Substitutions in an antibody Fv directed at a helix-turn-helix protein

The binder covers one face of the N-terminal helix of a helix-turn-helix protein from Hyphomicrobiales, the glycine-rich loop that follows it, and the start of the next helix. This surface mixes charged side chains with nonpolar ones.

Target sequence: MTPDQFASATLELQERGIIISGHGWRSDLAGKMGWSLQTVKNFEKGGTSRVETDYAIAALLSGVPPYPHQ

Starting antibody Fv: VH: QVQLQQSGPRLVRPSQTLSLTCAISGDSSSAKLSRSSWIRQSPSRGLEWLGRTINSFFWTNDYAVSVKSRITVNPDTSRNQFTLQLNSVTPEDTALYYCARKERRLDDDGVIQTEYWGQGTLVTVSS VL: QSALTQPASVSGSPGQSITISCTGTSSDVRYSNYVNWYQQHPDKAPKVLLYEASQRASGVSSRFSGSKSGNTASLTISGLQAEDQADYHCSSLLNQHQRVFGGGTKLTVL

Modelled complex:
């Protein structure tokens, strides 16, 4: 995804209450995805070509929990 | 300067479809019509959020449970307009109907949000 | 029955501060971070004052401030003026797909 696509997705995640909105949203997203805070910042700047990131964001937007969920 | 102009009939008969249009001028957002909403207001129920359309990767609609089976919100990006369609109306759907547009963007510390409202359309549902 | 409870009315005198509460009925809603506040004068559309509990919308006076504690968000109007006489509404998330408005509060400036 491009930086603009990442920004658009994170705005919707915040707006839906899936991650906290405003201050601390980067840390909350990183925690939910198993990412470092620097990884979130890198995606904001340059996006990512990793297809698994596209699937992970789509799953999070859809309320699908990570596997395994037990 | 963003402005929302509403249009549509002010009298609708029971069992018919209420249709309203909201035209947006001066839109500065690159995500045209995303976060476009309908809200209604009556003395007995106050403000009621009805639904919205949103586009981050693809268009999705979110609707209030109370109207979900009867409502459709349609964006028309070619005319920079979005519509409300509410089927099978009853006198309980009599209200002042508003359209609204929200713009959101990220900044370094969070989110910047702006919100614009139409002028309102009083719709009466009566025999 | 709204999921957000506001007092039906509040009053104050010019120059005073007043506070309007907005309390959620569900502890599972992360409600306090998503509260918007609106001012509505008679025969006018609502105008957004605050978003995300405490962020002022562009052009809104610093006399309007917002706070949150637990399930309750609060709008405070300092230096009350005659033009502040209006209806005030809160809104927030009910869930990932739905928003809700409070019942509204009529502010009278005496």
């Amino acid at each position: 995804m491009t930086p603009d696509q990442f920004a658009s997705a994170t705005l919707e995640l915040q707006e839906r209450g899936i991650i906290i909105s405003g201050h601390g949203w980067r840390s909350d997203l990183a925690g939910k995805m198993g990412w470092s805070l620097q990884t979130v910042k890198n995606f904001e700047k340059g996006g990512t070509s990793r297809v698994e990131t596209d699937y992970a964001i789509a799953a999070l937007l859809s309320g699908v929990p990570p596997y395994p969920h037990q | 300067q963003v402005q929302l102009q509403q249009s549509g009939p002010r009298l609708v008969r029971p069992s018919q479809t209420l249709s309203l249009t909201c035209a947006i001028s001066g839109d500065s957002s690159s995500a045209k019509l995303s976060r476009s909403s309908w809200i209604r207001q009556s003395p007995s129920r106050g403000l009621e959020w009805l639904g919205r359309t949103i586009n981050s990767f693809f268009w999705t609609n979110d609707y209030a449970v109370s109207v979900k089976s009867r409502i459709t919100v349609n964006p028309d990006t070619s005319r920079n307009q979005f519509t409300l369609q509410l089927n099978s109306v009853t006198p309980e759907d009599t209200a002042l109907y508003y359209c609204a547009r929200k713009e959101r963007r990220l900044d370094d510390d969070g989110v910047i949000q702006t919100e614009y409202w139409g002028q309102g359309t009083l719709v009466t549902v009566s025999s | 029955q709204s999921a957000l409870t506001q007092p039906a009315s509040v009053s104050g005198s010019p120059g005073q501060s007043i506070t309007i509460s907005c309390t959620g009925t569900s502890s599972d809603v992360r409600y306090s971070n998503y509260v918007n506040w609106y001012q509505q004068h008679p025969d006018k559309a609502p105008k957004v004052l605050l978003y995300e509990a405490s962020q002022r919308a562009s052009g809104v006076s610093s006399r309007f401030s917002g706070s949150k504690s637990g399930n309750t968000a609060s709008l405070t109007i300092s230096g009350l003026q005659a033009e502040d006489q209006a209806d005030y509404h809160c809104s927030s998330l009910l869930n990932q797909h739905q928003r809700v408005f409070g019942g509204g509060t009529k502010l009278t400036v005496l």

Binder residues carry the prefix VH or VL and are numbered sequentially along each chain; residues without a prefix belong to the target. At the start, VH Arg35, VH Arg52, VH Lys102 and VH Arg104 form salt bridges with Glu15, while VH Asp62 pairs with Arg16. VH Leu106 rests on Ala7, Leu11 and Trp25, and the light chain covers the stretch from Arg16 to Ser21. All structures and effects on binding described here are computed, and none has been tested by experiment.

1. VH Leu33→Phe and VH Val111→Thr together give a predicted gain over the starting design. The leucine in CDR-H1 has no stable contact, whereas the phenylalanine lies against Leu11, Glu12 and Glu15. Its neighbor VH Lys32 also engages Asp4, Ala7 and Ser8, and the threonine meets Leu11 as the valine does. The larger ring plausibly helps by covering more of the helix, although the two substitutions are not tested separately. Both are carried forward in the running best.

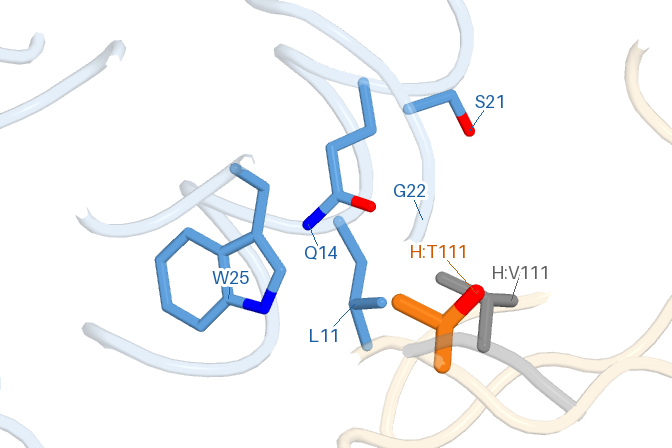
VH Val111→Thr near Leu11, Gln14 and Trp25, with the old side chain in gray, the new one in orange and target residues in blue. Each close-up shows one of several predicted models, with close polar atoms joined by dashes; the text goes by what most predictions agree on, which may be fewer bonds.

2. With VH Lys102→Arg and VH Leu106→Asp, predicted binding is weaker. The arginine trades the lysine's salt bridge with Glu15 for a hydrogen bond to Ser21. The aspartate gives up the leucine's hold on Ala7, Leu11 and Trp25, and the binder shifts on the target. A short, charged side chain is probably a poor match for that nonpolar patch, though either change could contribute. Neither is kept.

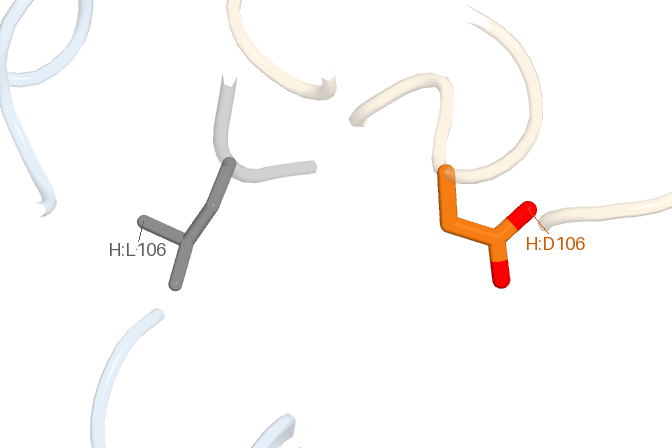
VH Leu106→Asp, with the old binder superimposed on the new pose.

3. The variant with VL Tyr34→Ser and VL Gln96→Trp is a far poorer predicted binder. Serine loses the tyrosine's contact with Gly17. Tryptophan reaches Arg16, Ser62 and Gly63, but the glutamine's backbone hydrogen bond to Arg16 and its contact with Ile18 disappear. The added bulk apparently does not make up for these losses around the target loop, and the running best stands.

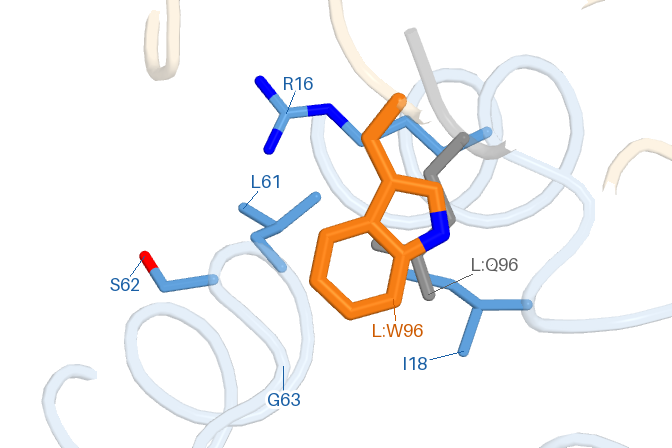
VL Gln96→Trp with Arg16, Ile18, Ser62 and Gly63.

4. The pair VH Ser56→Glu and VH Leu106→Lys is disfavored by the calculation. The serine lies against Glu12, whereas the glutamate makes a hydrogen bond to Ser8. The lysine leaves Ala7, Leu11 and Trp25 to form a salt bridge with Glu44. As in variant 2, a charge at VH position 106 comes with loss of nonpolar packing, which a surface ion pair may not repay. The variant is dropped.

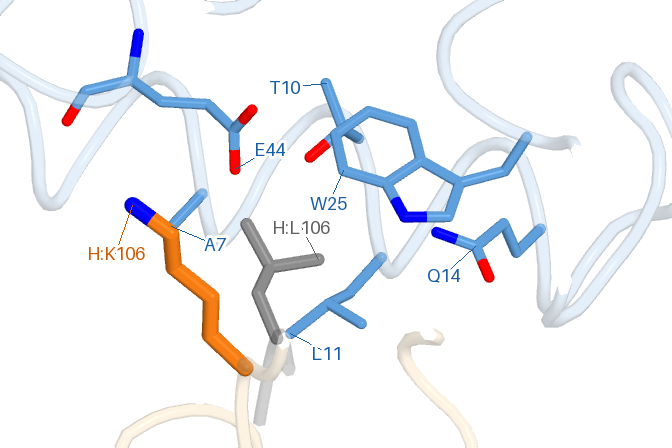
VH Leu106→Lys with Ala7, Leu11, Trp25 and Glu44.

5. Combining VH Ser30→Asn, VH Ile54→Leu and VH Thr111→Pro produces a large predicted loss. VH position 30 remains out of steady contact, and VH position 54 still only grazes Glu12 and Arg16. Proline contacts Gly22 where threonine contacts Leu11. Because proline restricts the backbone and lacks an amide hydrogen, it may distort CDR-H3, but the contacts alone do not explain so large a loss. None of the three is retained.

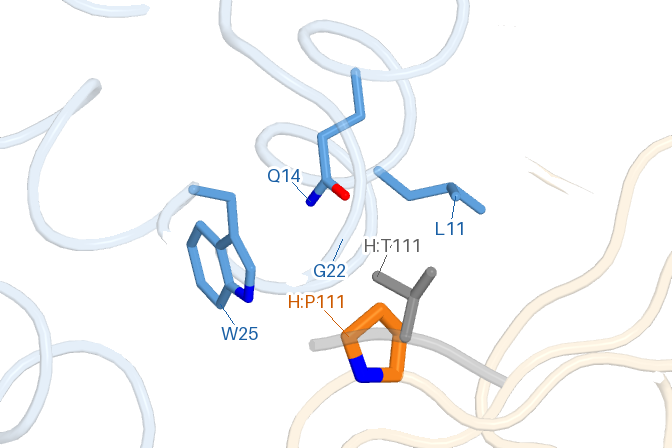
VH Thr111→Pro with Leu11, Gln14, Gly22 and Trp25.

6. VH Asn55→Glu, VH Leu106→Met and VL Glu52→Asp leave predicted binding about the same. Methionine covers Ala7, Leu11 and Trp25 just as leucine does, and the shorter aspartate keeps the hydrogen bond to Ser21. VH position 55 loses only a glancing contact with Ser8. Preserving the chemistry of the main contacts seems sufficient here, and the running best is unchanged.

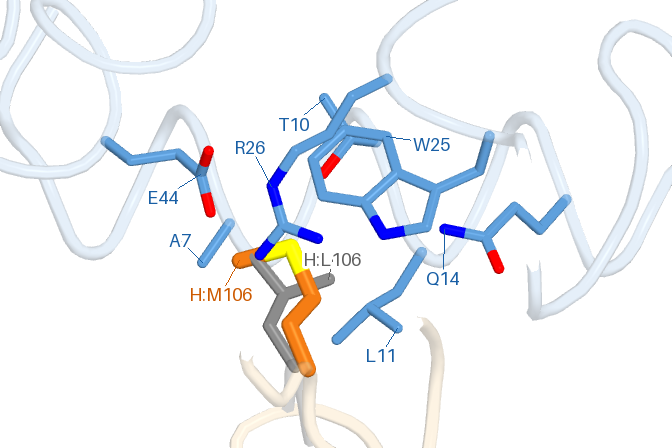
VH Leu106→Met with Ala7, Leu11 and Trp25.

7. The set VH Trp59→Gln, VH Asp107→Thr and VH Gly110→Asp is computed to be unfavorable. VH position 59 has no lasting contact in either form, and the threonine keeps the backbone hydrogen bond to Arg26. The new aspartate settles against His23, which the glycine only brushes. The binder also shifts, and VH Lys32 loses Ala7 and Ser8. An indirect effect on loop shape is possible, but no single cause is evident. The set is discarded.

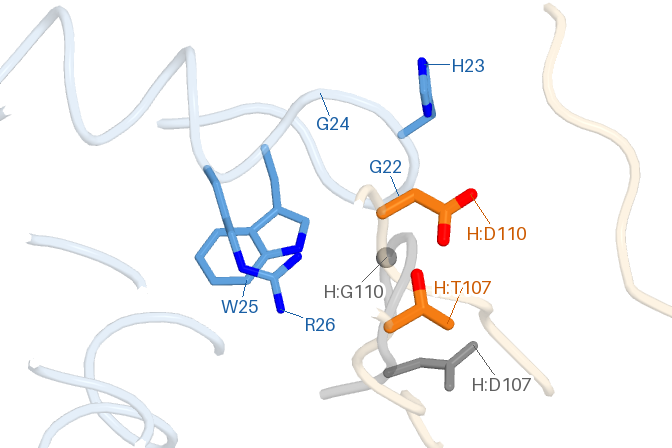
VH Gly110→Asp and VH Asp107→Thr beside the target segment from Gly22 to Arg26.

8. After VH Arg105→Lys, VL Tyr34→Phe and VL Glu52→Ala, predicted binding is weaker. The lysine, like the arginine, hardly reaches Leu11. Phenylalanine keeps the contact with Gly17 and adds Ile20, while alanine touches Ser21 but cannot make the glutamate's hydrogen bond. Removing that bond, the tyrosine hydroxyl or both may leave the polar groups of the target loop less well satisfied. The running best stays.

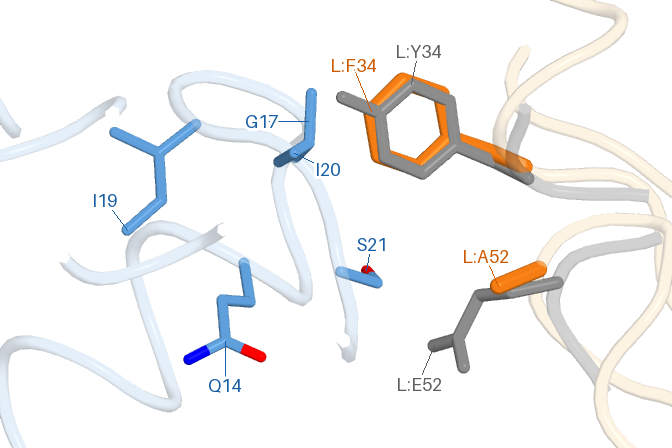
VL Tyr34→Phe and VL Glu52→Ala with Gly17, Ile19, Ile20 and Ser21.

9. VH Phe57→Ile, VH Arg104→Met and VL Gln55→Lys are together computed to be about neutral. Isoleucine takes over the ring's contact with Gln5, and VL position 55 stays off the interface. Methionine forfeits the arginine's salt bridge with Glu15 and hydrogen bond to Ser21, yet lies along Leu11 and Glu15. Packing by a long side chain may therefore offset the polar losses. The substitutions are not adopted.

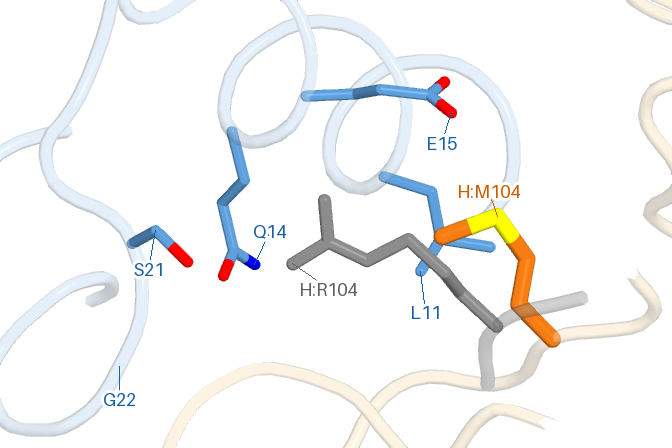
VH Arg104→Met with Leu11, Gln14, Glu15 and Ser21.

10. With VH Lys32→Ala, VH Phe33→Ile and VL Glu52→His, there is little predicted change. Both CDR-H1 positions lose their steady contacts, including the salt bridge with Asp4 and the ring's packing on the helix. Histidine keeps the hydrogen bond to Ser21 and adds packing against Ser21 and Gly22. This, with new salt bridges from VH Arg35 and VH Arg52 to Glu12, may compensate, so the phenylalanine is not indispensable in every setting. The running best is retained.

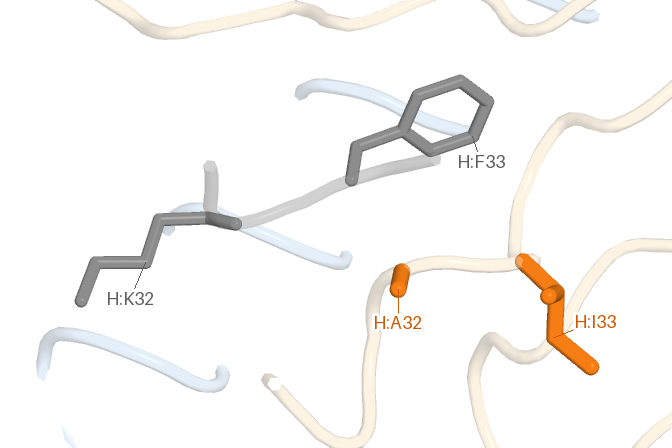
VH Lys32→Ala and VH Phe33→Ile, with the old binder superimposed on the new pose.

11. The pair VH Phe33→Thr and VH Asp108→Ser is strongly disfavored by the calculation. Serine preserves the backbone hydrogen bond to Arg26. Threonine, however, loses the ring's contacts with Leu11, Glu12 and Glu15, and VH Lys32 lets go of Asp4, Ala7 and Ser8. Variant 10 tolerates similar losses, so the difference may lie in its compensating contacts, in threonine's polarity or in the charge removed at VH position 108. Neither substitution is kept.

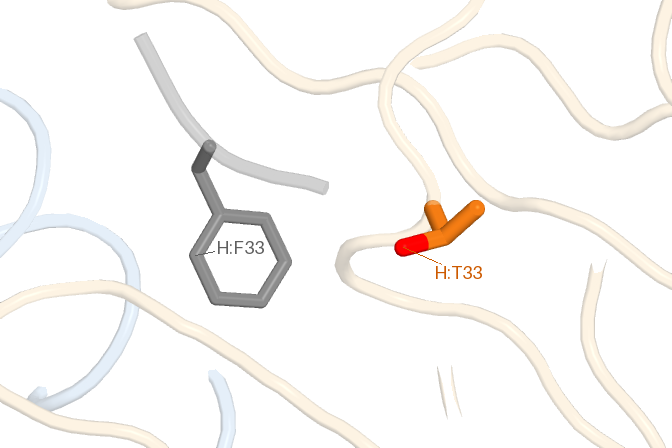
VH Phe33→Thr, with the old binder superimposed on the new pose.

12. VH Lys32→Ile, VH Ile54→Asp and VH Gly110→Asn make a poorer predicted binder. The new isoleucine loses the salt bridge with Asp4 but keeps the lysine's packing and backbone hydrogen bond, and it adds Leu11. The asparagine, like the glycine, only skims the target loop. The aspartate puts a negative charge beside Glu12, where there was a light nonpolar contact, so repulsion is a reasonable suspect. The variant is set aside.

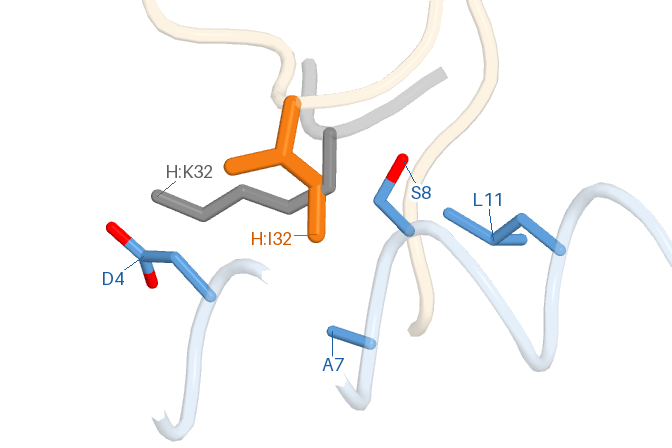
VH Lys32→Ile with Asp4, Ala7, Ser8 and Leu11.

13. With VH Lys32→Leu, VH Phe57→Val and VL Gln96→Pro, predicted binding is stronger. Leucine gives up the salt bridge with Asp4 but rests on Asp4 and Ser8, retaining the backbone hydrogen bond to Ser8. The smaller valine contacts Ser8 and Ala9 instead of Gln5, and VH Ser56 also comes against Ser8. Proline keeps the glutamine's backbone hydrogen bond to Arg16 and its contact with Ile18. A closer fit around Ser8 and a stiffer CDR-L3 are both possible explanations. All three substitutions enter the running best.

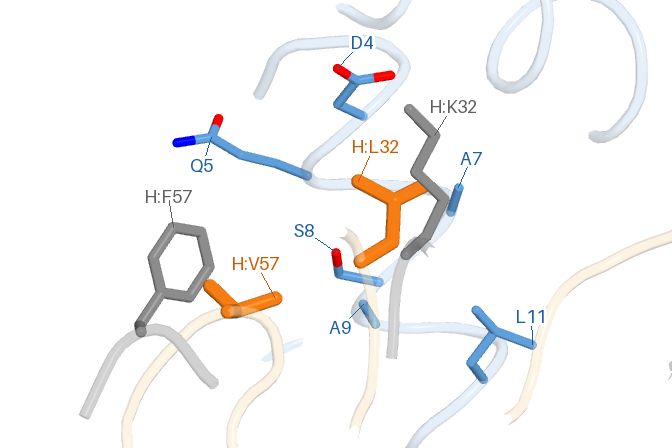
VH Lys32→Leu and VH Phe57→Val with Asp4, Gln5, Ser8 and Ala9.

14. VL Tyr31→Lys and VL Asn33→Asp make no appreciable difference to predicted binding. Neither CDR-L1 position holds a stable contact before or after, which probably explains why the new charges are tolerated. They are not carried forward.

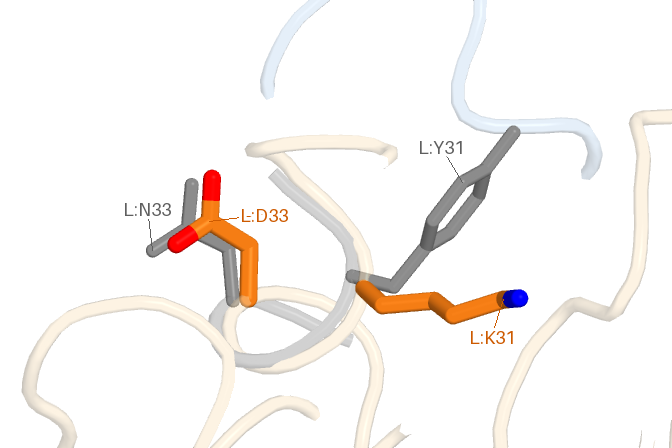
The substitutions VL Tyr31→Lys and VL Asn33→Asp.

15. The variant with VH Leu106→Ile and VH Gly110→Asp is neither favored nor disfavored by the calculation. Isoleucine loses Ala7 but still covers Leu11 and Trp25, and the aspartate replaces the glycine's faint contacts with a hydrogen bond to the backbone of His23. The same aspartate appears in variant 7, so the loss there may reflect the substitutions that accompany it. The running best is unchanged.

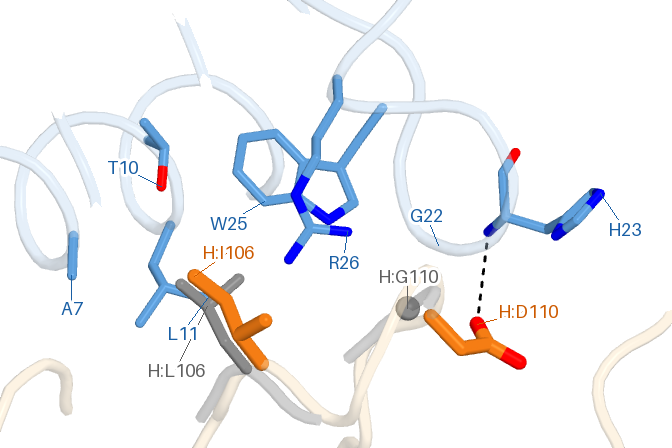
VH Leu106→Ile and VH Gly110→Asp with Ala7, Leu11, His23 and Trp25.

The best design overall is variant 13, a better predicted binder than the starting Fv. It carries VH Lys32→Leu, VH Leu33→Phe, VH Phe57→Val, VH Val111→Thr and VL Gln96→Pro, and its interface is modeled with confidence.

Final sequence: VH: QVQLQQSGPRLVRPSQTLSLTCAISGDSSSALFSRSSWIRQSPSRGLEWLGRTINSVFWTNDYAVSVKSRITVNPDTSRNQFTLQLNSVTPEDTALYYCARKERRLDDDGTIQTEYWGQGTLVTVSS VL: QSALTQPASVSGSPGQSITISCTGTSSDVRYSNYVNWYQQHPDKAPKVLLYEASQRASGVSSRFSGSKSGNTASLTISGLQAEDQADYHCSSLLNPHQRVFGGGTKLTVL

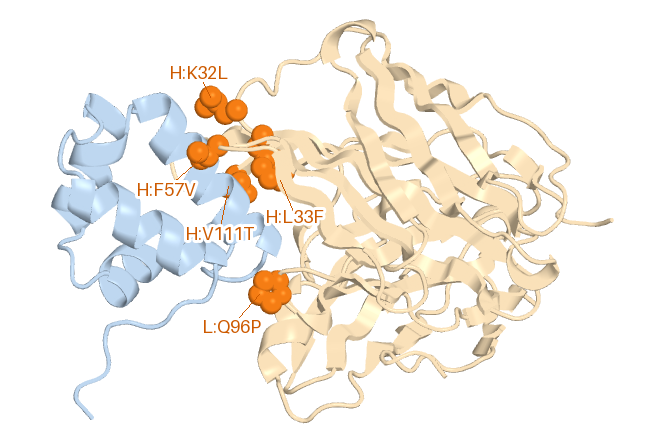
The final complex, with the target in pale blue, the binder in pale orange and the side chains that differ from the start as orange spheres.

Against this target, the predictions favor nonpolar coverage of the first helix. The best combination has leucine at VH position 32, phenylalanine at VH position 33 and valine at VH position 57. VH position 106 suits leucine, methionine or isoleucine, each of which covers Leu11 and Trp25. Complementary charges surround this packing: VH Arg35, VH Lys102 and VH Arg104 face Glu15, although methionine is tolerated at the last of these, and VH Asp62 faces Arg16. Along the target loop, the favored designs keep VL Tyr34 on Gly17, a hydrogen-bonding partner for Ser21 at VL position 52, and glutamine or proline at VL position 96 with its backbone bond to Arg16.

The predictions argue against a charge at VH position 106, an acid at VH position 54 beside Glu12, threonine at VH position 33 and proline at VH position 111. In the light chain, they disfavor replacing VL Tyr34, placing alanine at VL position 52 or placing tryptophan at VL position 96. Because every variant combines substitutions, each of these preferences remains an inference.